# Tuning a minibinder against Cas4 from Petrotoga sibirica

The target is the CRISPR-associated exonuclease Cas4, or possibly one domain of it: MTDFEPSGLLIDYFYICKRKLYLYFYKISFENTNDAIQIGKEIEESFFKDSLKSITVANSKIDFITIEDKVVVHEIKKSKAFESAHIWQVKYYIYQLRQKGIDSEYGIIHYLLLKRKISVNFNEMDQARIQEAIEKIREILSLSQPPQVIKKPFCSKCAYYEYCYI

The starting design is a 68-residue minibinder: QEEVKREVIELLKKGNLQKALKKIEEFEAKVSKEVVRELLEEIRDEFRDKNKVIYHSAKLMLVILGLQ

Co-folded model of the target and the binder:
């Protein structure tokens, strides 16, 4: 698997729960595994007028992109609960754009319901750390069975809760 | 073809990236991918030292459309 390129969602899950990453990738699901999030639909048109919306780069879907001097990645998230994972997801999108010759140095995470945003810089060490994460994801997906349950408070709200605990 | 190029450039000058991309996608439905690639490369090269927003927009659209 020399050309393995995970989606940004797999990167996000890698930093949240390696078991969820595995279960999601192999499409292990229950009837109600549609995690549809409908928050940004009515906000999109008036709030980010001068942007490219819902852009797919490789197998990642970026919420929207703006261009000022260079390309800026934007992601919309419901809550700050997994902010570190969201930061790495944005860094990964910047990495993917750079791999395709696009000049991008930072992105923004929007917590629209909280009316907050944070800047995510792509720094010198991030390329190597993302490449390491990609390799670890490959290793996880090569396992014959899912990684163990991590037993965190947020498990009760995970789409895979019944699979993991019942 | 020259009219499409002019219209796309004007949209990019106004910062209307989404409409510019839609215009290119509509054009792509009528011509070959090679014609679209050449159009975007012309815009990219013309504005490389004149307008960074247009330059980067053209480069990005080449990537989005799978032409680079």

The target site combines hydrophobic residues (Leu52, Ile55, Ile65, Ile67, Val71, Ile102) with charged ones (Asp50, Lys53, Glu68, Asp69, Lys100, Asp103). The binder meets it with Leu17, Gln18 and Leu21 from helix 2, and with helix 4 from Lys52 to Ile64.

All effects come from comparing predicted interfaces, so structures and outcomes alike are computed rather than measured. Each round is judged against the template, meaning the best design so far.

## Round 1: Lys52Leu

Were the binder to take on leucine in place of Lys52, the predicted result would be weaker binding. This helix 4 lysine forms a salt bridge with target Asp69, which leucine only grazes. A positive side chain probably suits that acidic loop better, and lysine stays.

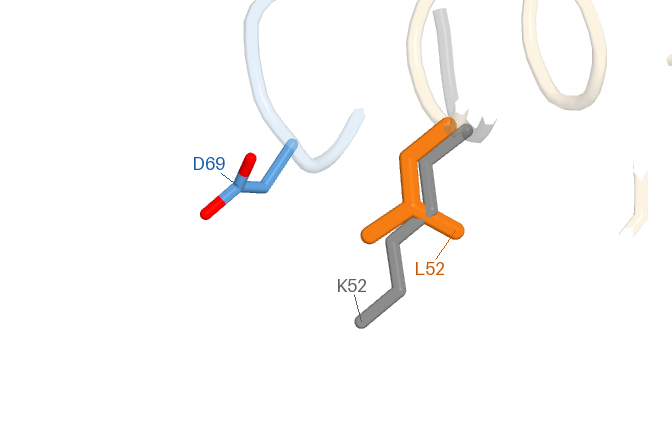
Leucine (orange) in place of Lys52 (gray), with target Asp69 (blue). Throughout, dashed lines are the polar contacts of just the one model drawn; the text counts only contacts that most of the models share.

## Round 2: Val63Lys

Predicted affinity with lysine in place of Val63 is badly compromised. Valine, on helix 4, rests against target Lys100 and Ile102, whereas the variant cannot be placed reliably. A positive charge beside another lysine and a hydrophobic residue is a plausible cause.

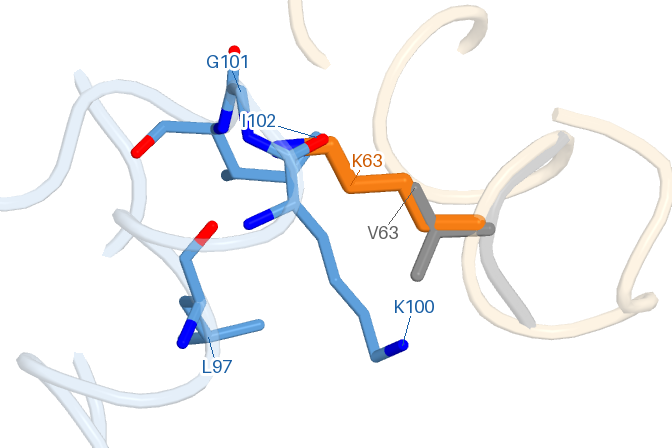
Lysine in place of Val63, overlaid on the template's pose near target Lys100 and Ile102.

## Round 3: Val53Leu, Lys59Ile, Leu60Tyr, Gln68Asn

Adding leucine in place of Val53, isoleucine in place of Lys59, tyrosine in place of Leu60 and asparagine in place of Gln68 should make binding much weaker. In the template, Val53 meets target Glu68, Lys59 hydrogen-bonds to the backbone of target Gly101, and Leu60 lies against target Ile65 and Ile102. Tyrosine may be too bulky there, but with four swaps and no dependable pose, that is a guess.

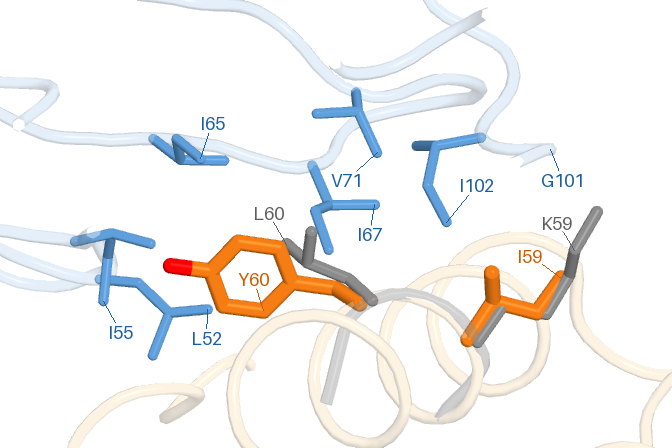
Tyrosine in place of Leu60 and isoleucine in place of Lys59, overlaid on the template's pose near target Ile65, Gly101 and Ile102.

## Round 4: Asn16Lys

Incorporating lysine in place of Asn16 is predicted to boost affinity. The asparagine, in the loop before helix 2, has no lasting contact, while lysine reaches target Asp50 and forms a salt bridge. That pairing likely explains the gain, and Lys16 joins the template.

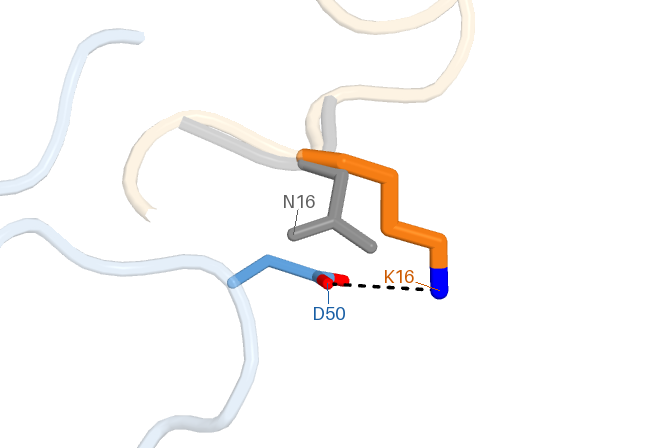
Lysine in place of Asn16, with target Asp50.

## Round 5: Leu17Phe, Gln18Glu, Val53Ile, Leu60Val

For the binder carrying phenylalanine in place of Leu17, glutamate in place of Gln18, isoleucine in place of Val53 and valine in place of Leu60, modelled association is strongly disfavored relative to the template. The three hydrophobic positions keep their partners. Position 18 trades a hydrogen bond to the backbone of target Lys53 for a salt bridge with it, and binder Lys52 loses its bridge to target Asp69. Some packing is even gained, so the contacts hardly explain so large a drop.

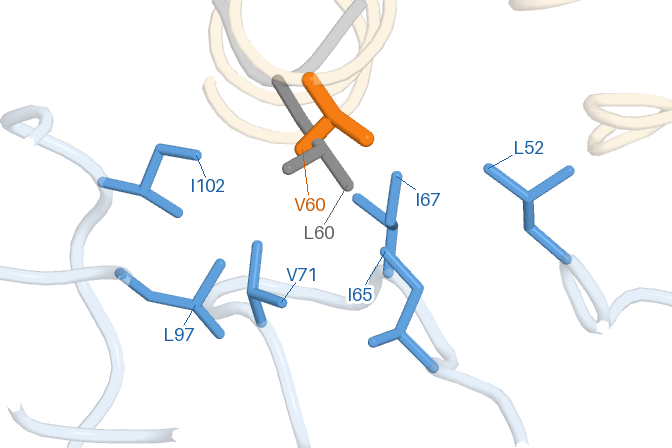
Valine in place of Leu60, with target Ile65, Ile67 and Ile102.

## Round 6: Leu17Ile, Gln18Lys, Val53Ser, Leu60Ala

Where the binder has isoleucine in place of Leu17, lysine in place of Gln18, serine in place of Val53 and alanine in place of Leu60, predicted affinity plunges. No trustworthy pose emerges. Shrinking positions 53 and 60 may strip away packing against target Glu68, Ile65 and Ile102, though no swap can be singled out.

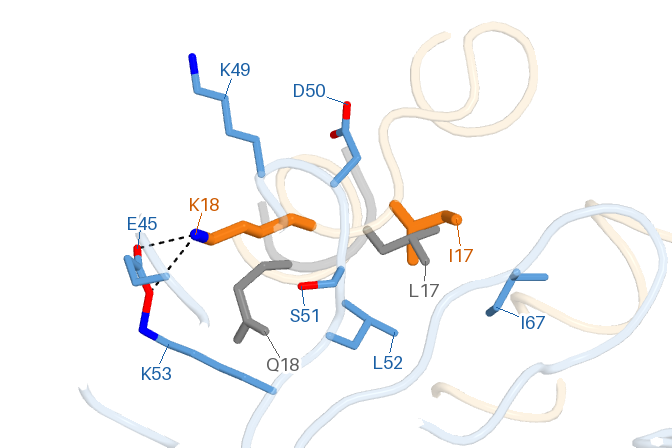
Isoleucine in place of Leu17 and lysine in place of Gln18, with target Leu52, Lys53 and Ile67.

## Round 7: Leu17Ile

Were the binder to take on only isoleucine in place of Leu17, some loss of binding would be expected. Both isomers touch target Leu52 and Ile67, but binder Leu60 now loses target Ile102. Branching close to the backbone may shift how the binder sits.

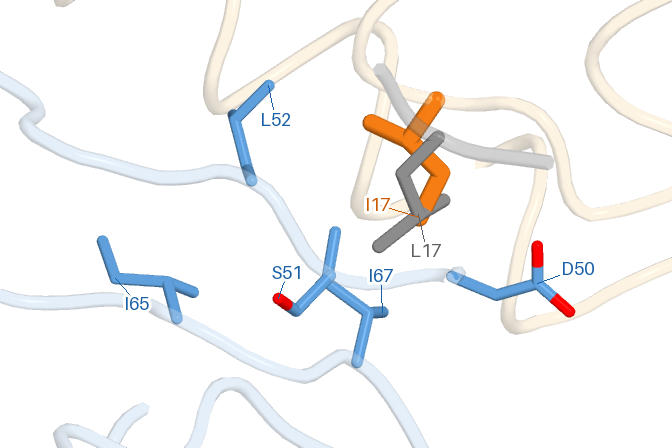
Isoleucine in place of Leu17, with target Leu52 and Ile67.

## Round 8: Leu21Ile

Computed affinity with isoleucine in place of Leu21 is severely compromised. Either side chain leans on target Leu52, so the contacts offer no explanation. Leucine's shape, or its greater preference for helices, may matter.

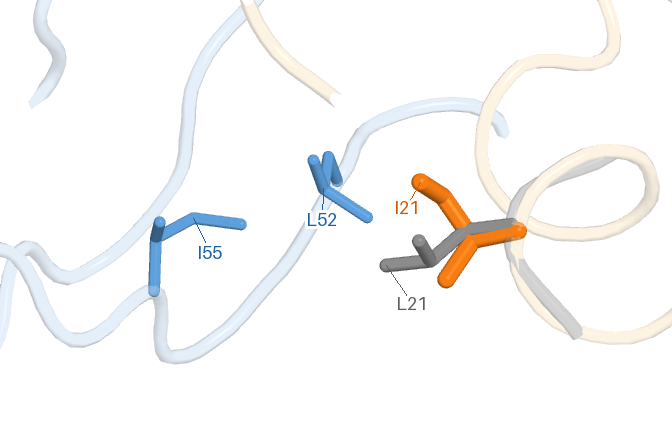
Isoleucine in place of Leu21, with target Leu52 and Ile55.

## Round 9: Lys5Arg, Glu38Lys, His56Asn, Ser57Ala

Adding arginine in place of Lys5, lysine in place of Glu38, asparagine in place of His56 and alanine in place of Ser57 should make predicted binding tighter. Positions 5 and 38, on helices 1 and 3, make no stable contact. On helix 4, Asn56 keeps histidine's hydrogen bond to the backbone of target Asp69 but gives up packing against target Asp103. Ala57, like serine, just brushes target Ile67.

Nearby, binder Val53 moves from target Glu68 to Ile67, and binder Lys52 now touches target Asp69 without a salt bridge. Alanine may steady the helix, but the credit belongs to the group, and all four swaps enter the template.

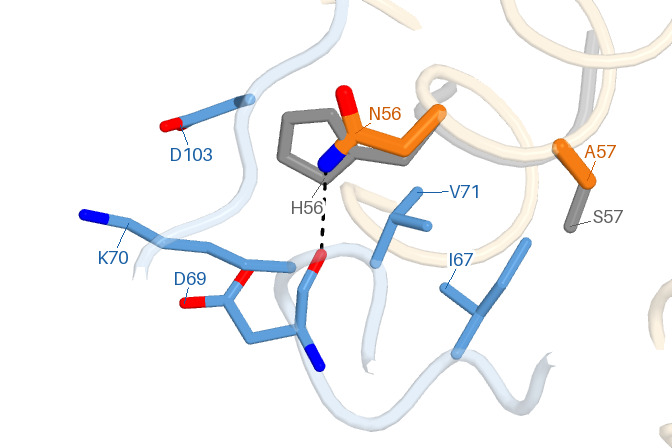
Asparagine in place of His56 and alanine in place of Ser57, with target Ile67, Asp69 and Asp103.

## Round 10: Gly15Ser, Val53Leu, Lys59Pro, Leu60Met

Incorporating serine in place of Gly15, leucine in place of Val53, proline in place of Lys59 and methionine in place of Leu60 is expected to reduce affinity. Methionine adds a contact with target Leu97, but Leu53 only skims target Ile67. Proline forfeits the hydrogen bond to target Gly101 and may distort helix 4. Position 15 changes little, although neighboring Lys16 loses its bridge to target Asp50.

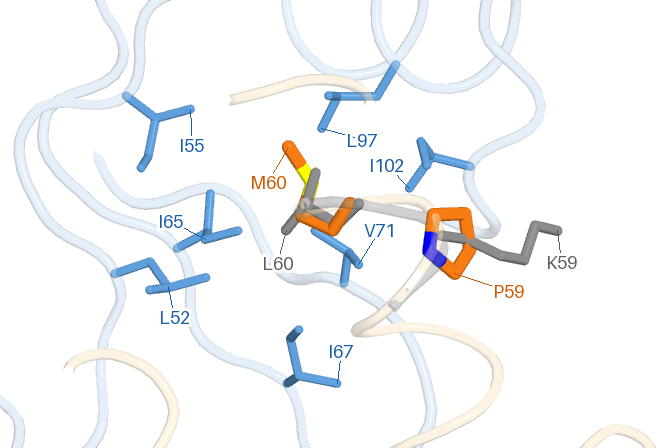
Methionine in place of Leu60 and proline in place of Lys59, with target Ile65, Leu97 and Ile102.

## Round 11: Gln1Ser, Ile9Val, Leu17His, Asp49Glu

For the binder carrying serine in place of Gln1, valine in place of Ile9, histidine in place of Leu17 and glutamate in place of Asp49, predicted association is favored over the template. Of these, only position 17 steadily touches the target. Histidine preserves the packing against target Leu52 and Ile67, and its backbone now hydrogen-bonds to that of target Asp50.

Binder Ala57 and Leu60 also settle onto target Ile67, while the Lys16 salt bridge and some other packing disappear. His17 may reseat the binder, but it is not tested alone. All four swaps carry forward.

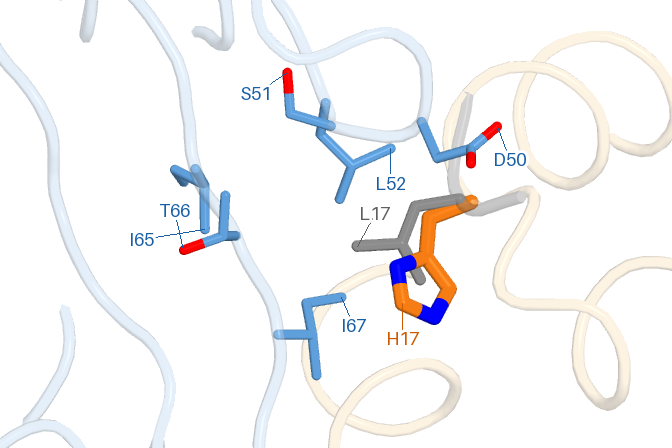
Histidine in place of Leu17, with target Asp50, Leu52 and Ile67.

## Round 12: Lys16Arg, Gln18Ala, Lys52Gln, Ala57Glu

Where the binder has arginine in place of Lys16, alanine in place of Gln18, glutamine in place of Lys52 and glutamate in place of Ala57, modelled affinity falls steeply. Arginine bridges to target Asp50, but the hydrogen bonds from positions 17 and 18 vanish. Positions 52 and 53 loosen from the target's Ile67 to Asp69 stretch, and Glu57 puts a charge against target Ile67. Together these apparently outweigh the new bridge.

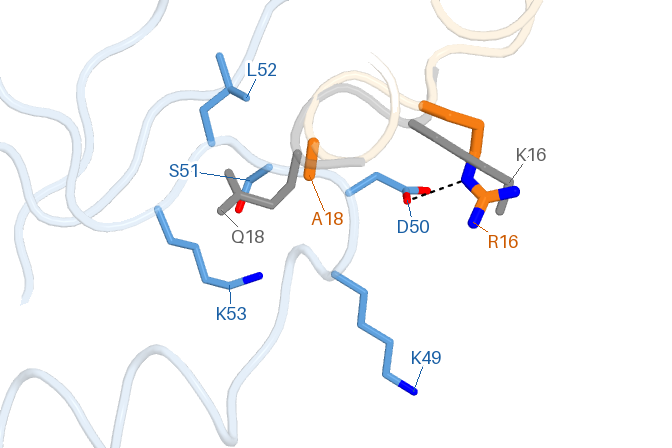
Alanine in place of Gln18 and arginine in place of Lys16, with target Asp50 and Lys53.

## Round 13: Gly15Lys, Lys16Trp, His17Lys, Val53Arg

Were the binder to take on lysine in place of Gly15, tryptophan in place of Lys16, lysine in place of His17 and arginine in place of Val53, the predicted result would be a large loss of binding. Lys15 meets target Asp50, Trp16 meets target Lys49, and Arg53 forms a salt bridge with target Glu68. However, position 17 loses its backbone hydrogen bond, and positions 53 and 57 come off target Ile67. The new contacts seem a poor exchange for these.

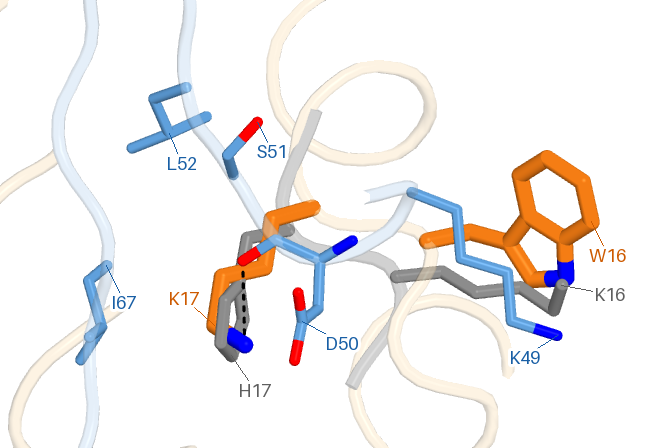
Lysine in place of His17 and tryptophan in place of Lys16, with target Lys49, Asp50 and Leu52.

## Round 14: Lys16Arg, Asn56His, Ala57Leu, Met61Gln

Predicted affinity with arginine in place of Lys16, histidine in place of Asn56, leucine in place of Ala57 and glutamine in place of Met61 is heavily compromised. His56 keeps the hydrogen bond to target Asp69, while Arg16 and Gln61 find no stable partner. Leu57 reaches target Leu52 as well as Ile67, but binder His17 loses both its packing against target Ile67 and its backbone bond. The larger leucine may be crowding it out.

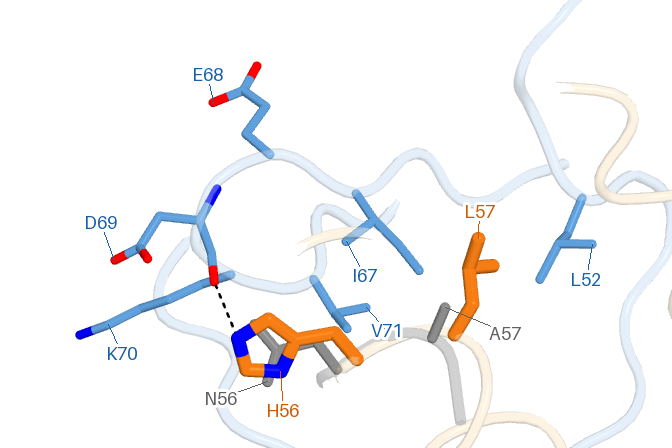
Histidine in place of Asn56 and leucine in place of Ala57, with target Leu52, Ile67 and Asp69.

## Round 15: Ala57Glu

Adding just glutamate in place of Ala57 should make modelled binding far weaker. Glutamate still touches target Ile67, yet binder His17 again loses that residue and its backbone bond to target Asp50. The same losses accompany uncharged leucine, which suggests that size is a problem, perhaps compounded here by charge against a hydrophobic surface.

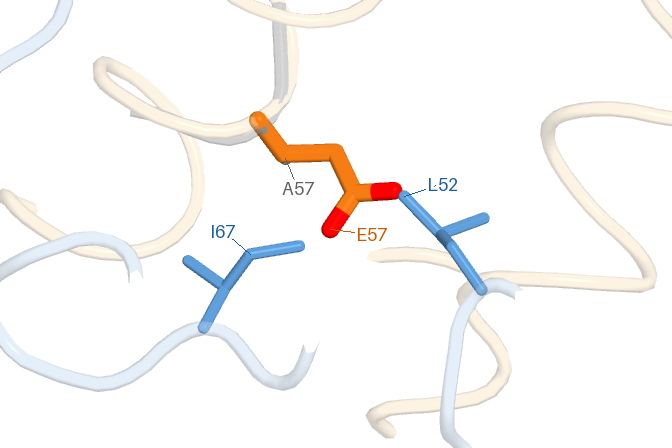
Glutamate in place of Ala57, with target Leu52 and Ile67.

## Round 16: His17Tyr, Leu21Tyr, Asn56Asp, Leu60Met

Incorporating tyrosine in place of both His17 and Leu21, aspartate in place of Asn56 and methionine in place of Leu60 is predicted to reduce affinity sharply. Both tyrosines still meet target Leu52, with Tyr17 hydrogen-bonding to target Ile67 instead of Asp50. Asp56 loses the bond to target Asp69 and sits near target Asp103, where like charges probably repel. Positions 57 and 60 leave target Ile67, and new salt bridges from binder Lys16 and Lys52 do not compensate.

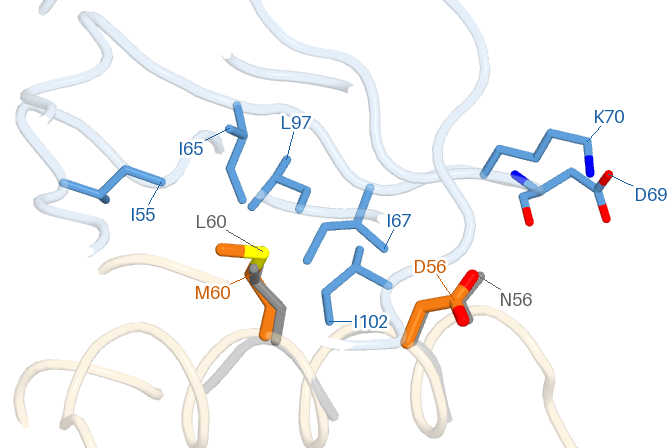
Methionine in place of Leu60 and aspartate in place of Asn56, with target Ile65, Asp69 and Ile102.

## Round 17: Phe27Tyr

For the binder carrying tyrosine in place of Phe27, computed association is about on par with the template. Neither ring at this helix 2 position steadily engages the target, so the added hydroxyl presumably matters little. Phenylalanine stays.

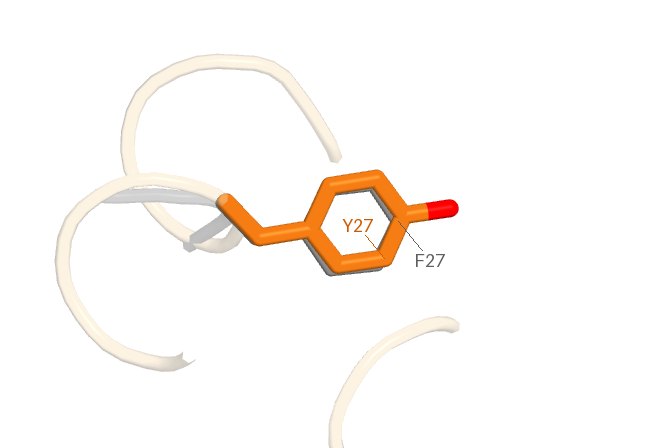
Tyrosine in place of Phe27, with no target residue close enough to draw.

## Round 18: Gly15His, Lys16His, Ala57Trp, Val63Glu

Where the binder has histidine in place of both Gly15 and Lys16, tryptophan in place of Ala57 and glutamate in place of Val63, predicted affinity drops a long way. His15 leans on target Asp50, and Glu63 gains a salt bridge to target Lys100 but abandons target Ile102. Trp57 touches target Ile67 while binder Leu60 loses it, and His17 bonds to target Asp50 through its side chain instead of its backbone. Bulk at 57 and charge at 63 are both plausible culprits.

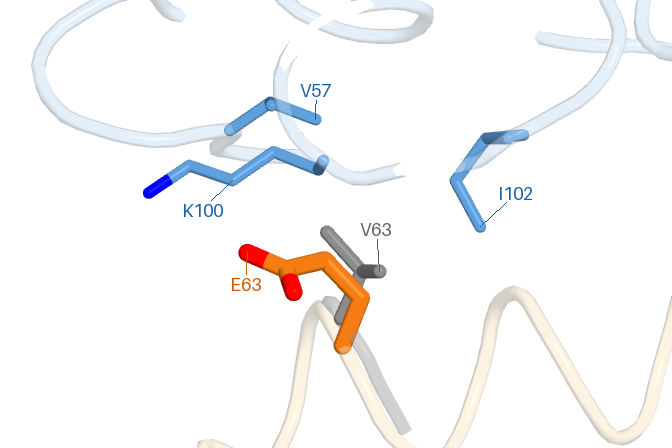
Glutamate in place of Val63, with target Val57, Lys100 and Ile102.

## The resulting design

The best design is the template from round 11: SEEVRREVVELLKKGKHQKALKKIEEFEAKVSKEVVRKLLEEIRDEFREKNKVIYNAAKLMLVILGLQ

It combines the swaps from rounds 4, 9 and 11. Its interface is confidently modelled, and its predicted binding is far better than that of the starting design.

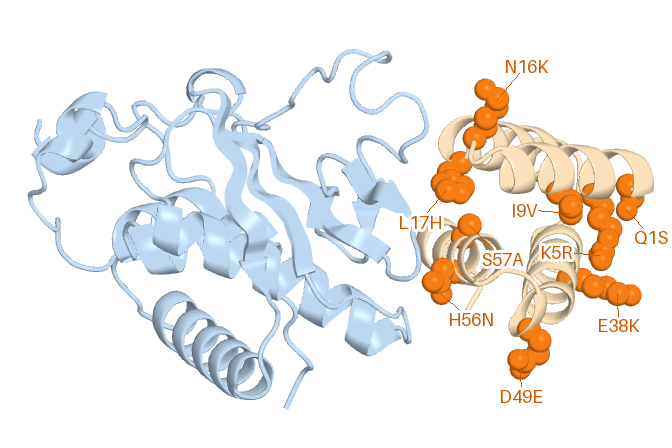
The whole final complex, with the target pale blue, the binder pale orange and the side chains that differ from the start as orange spheres.

## What this target wants

The predictions favor a close fit over target Leu52, Ile65, Ile67 and Ile102. On binder helix 2, that means leucine at 21 and histidine or leucine at 17, with isoleucine disfavored at both. On helix 4, they favor a small residue such as alanine at 57 and the aliphatic Val53, Leu60 and Val63, though 53 and 60 are varied only in groups. Binder Ile64 covers target Ile55 and is never varied.

Around that core, the favored design hydrogen-bonds to the target's backbone through His17, Gln18, Asn56, Lys59 and Gln68. Lysine suits binder positions 16 and 52, near the target's acidic loops, although neither salt bridge survives in the final model.

The predictions argue against bulk at 57, charge at 57 or 63 and, less certainly, aspartate at 56 or proline at 59. Designs that gain a salt bridge while giving up core packing or bonds to the target's backbone consistently fare worse.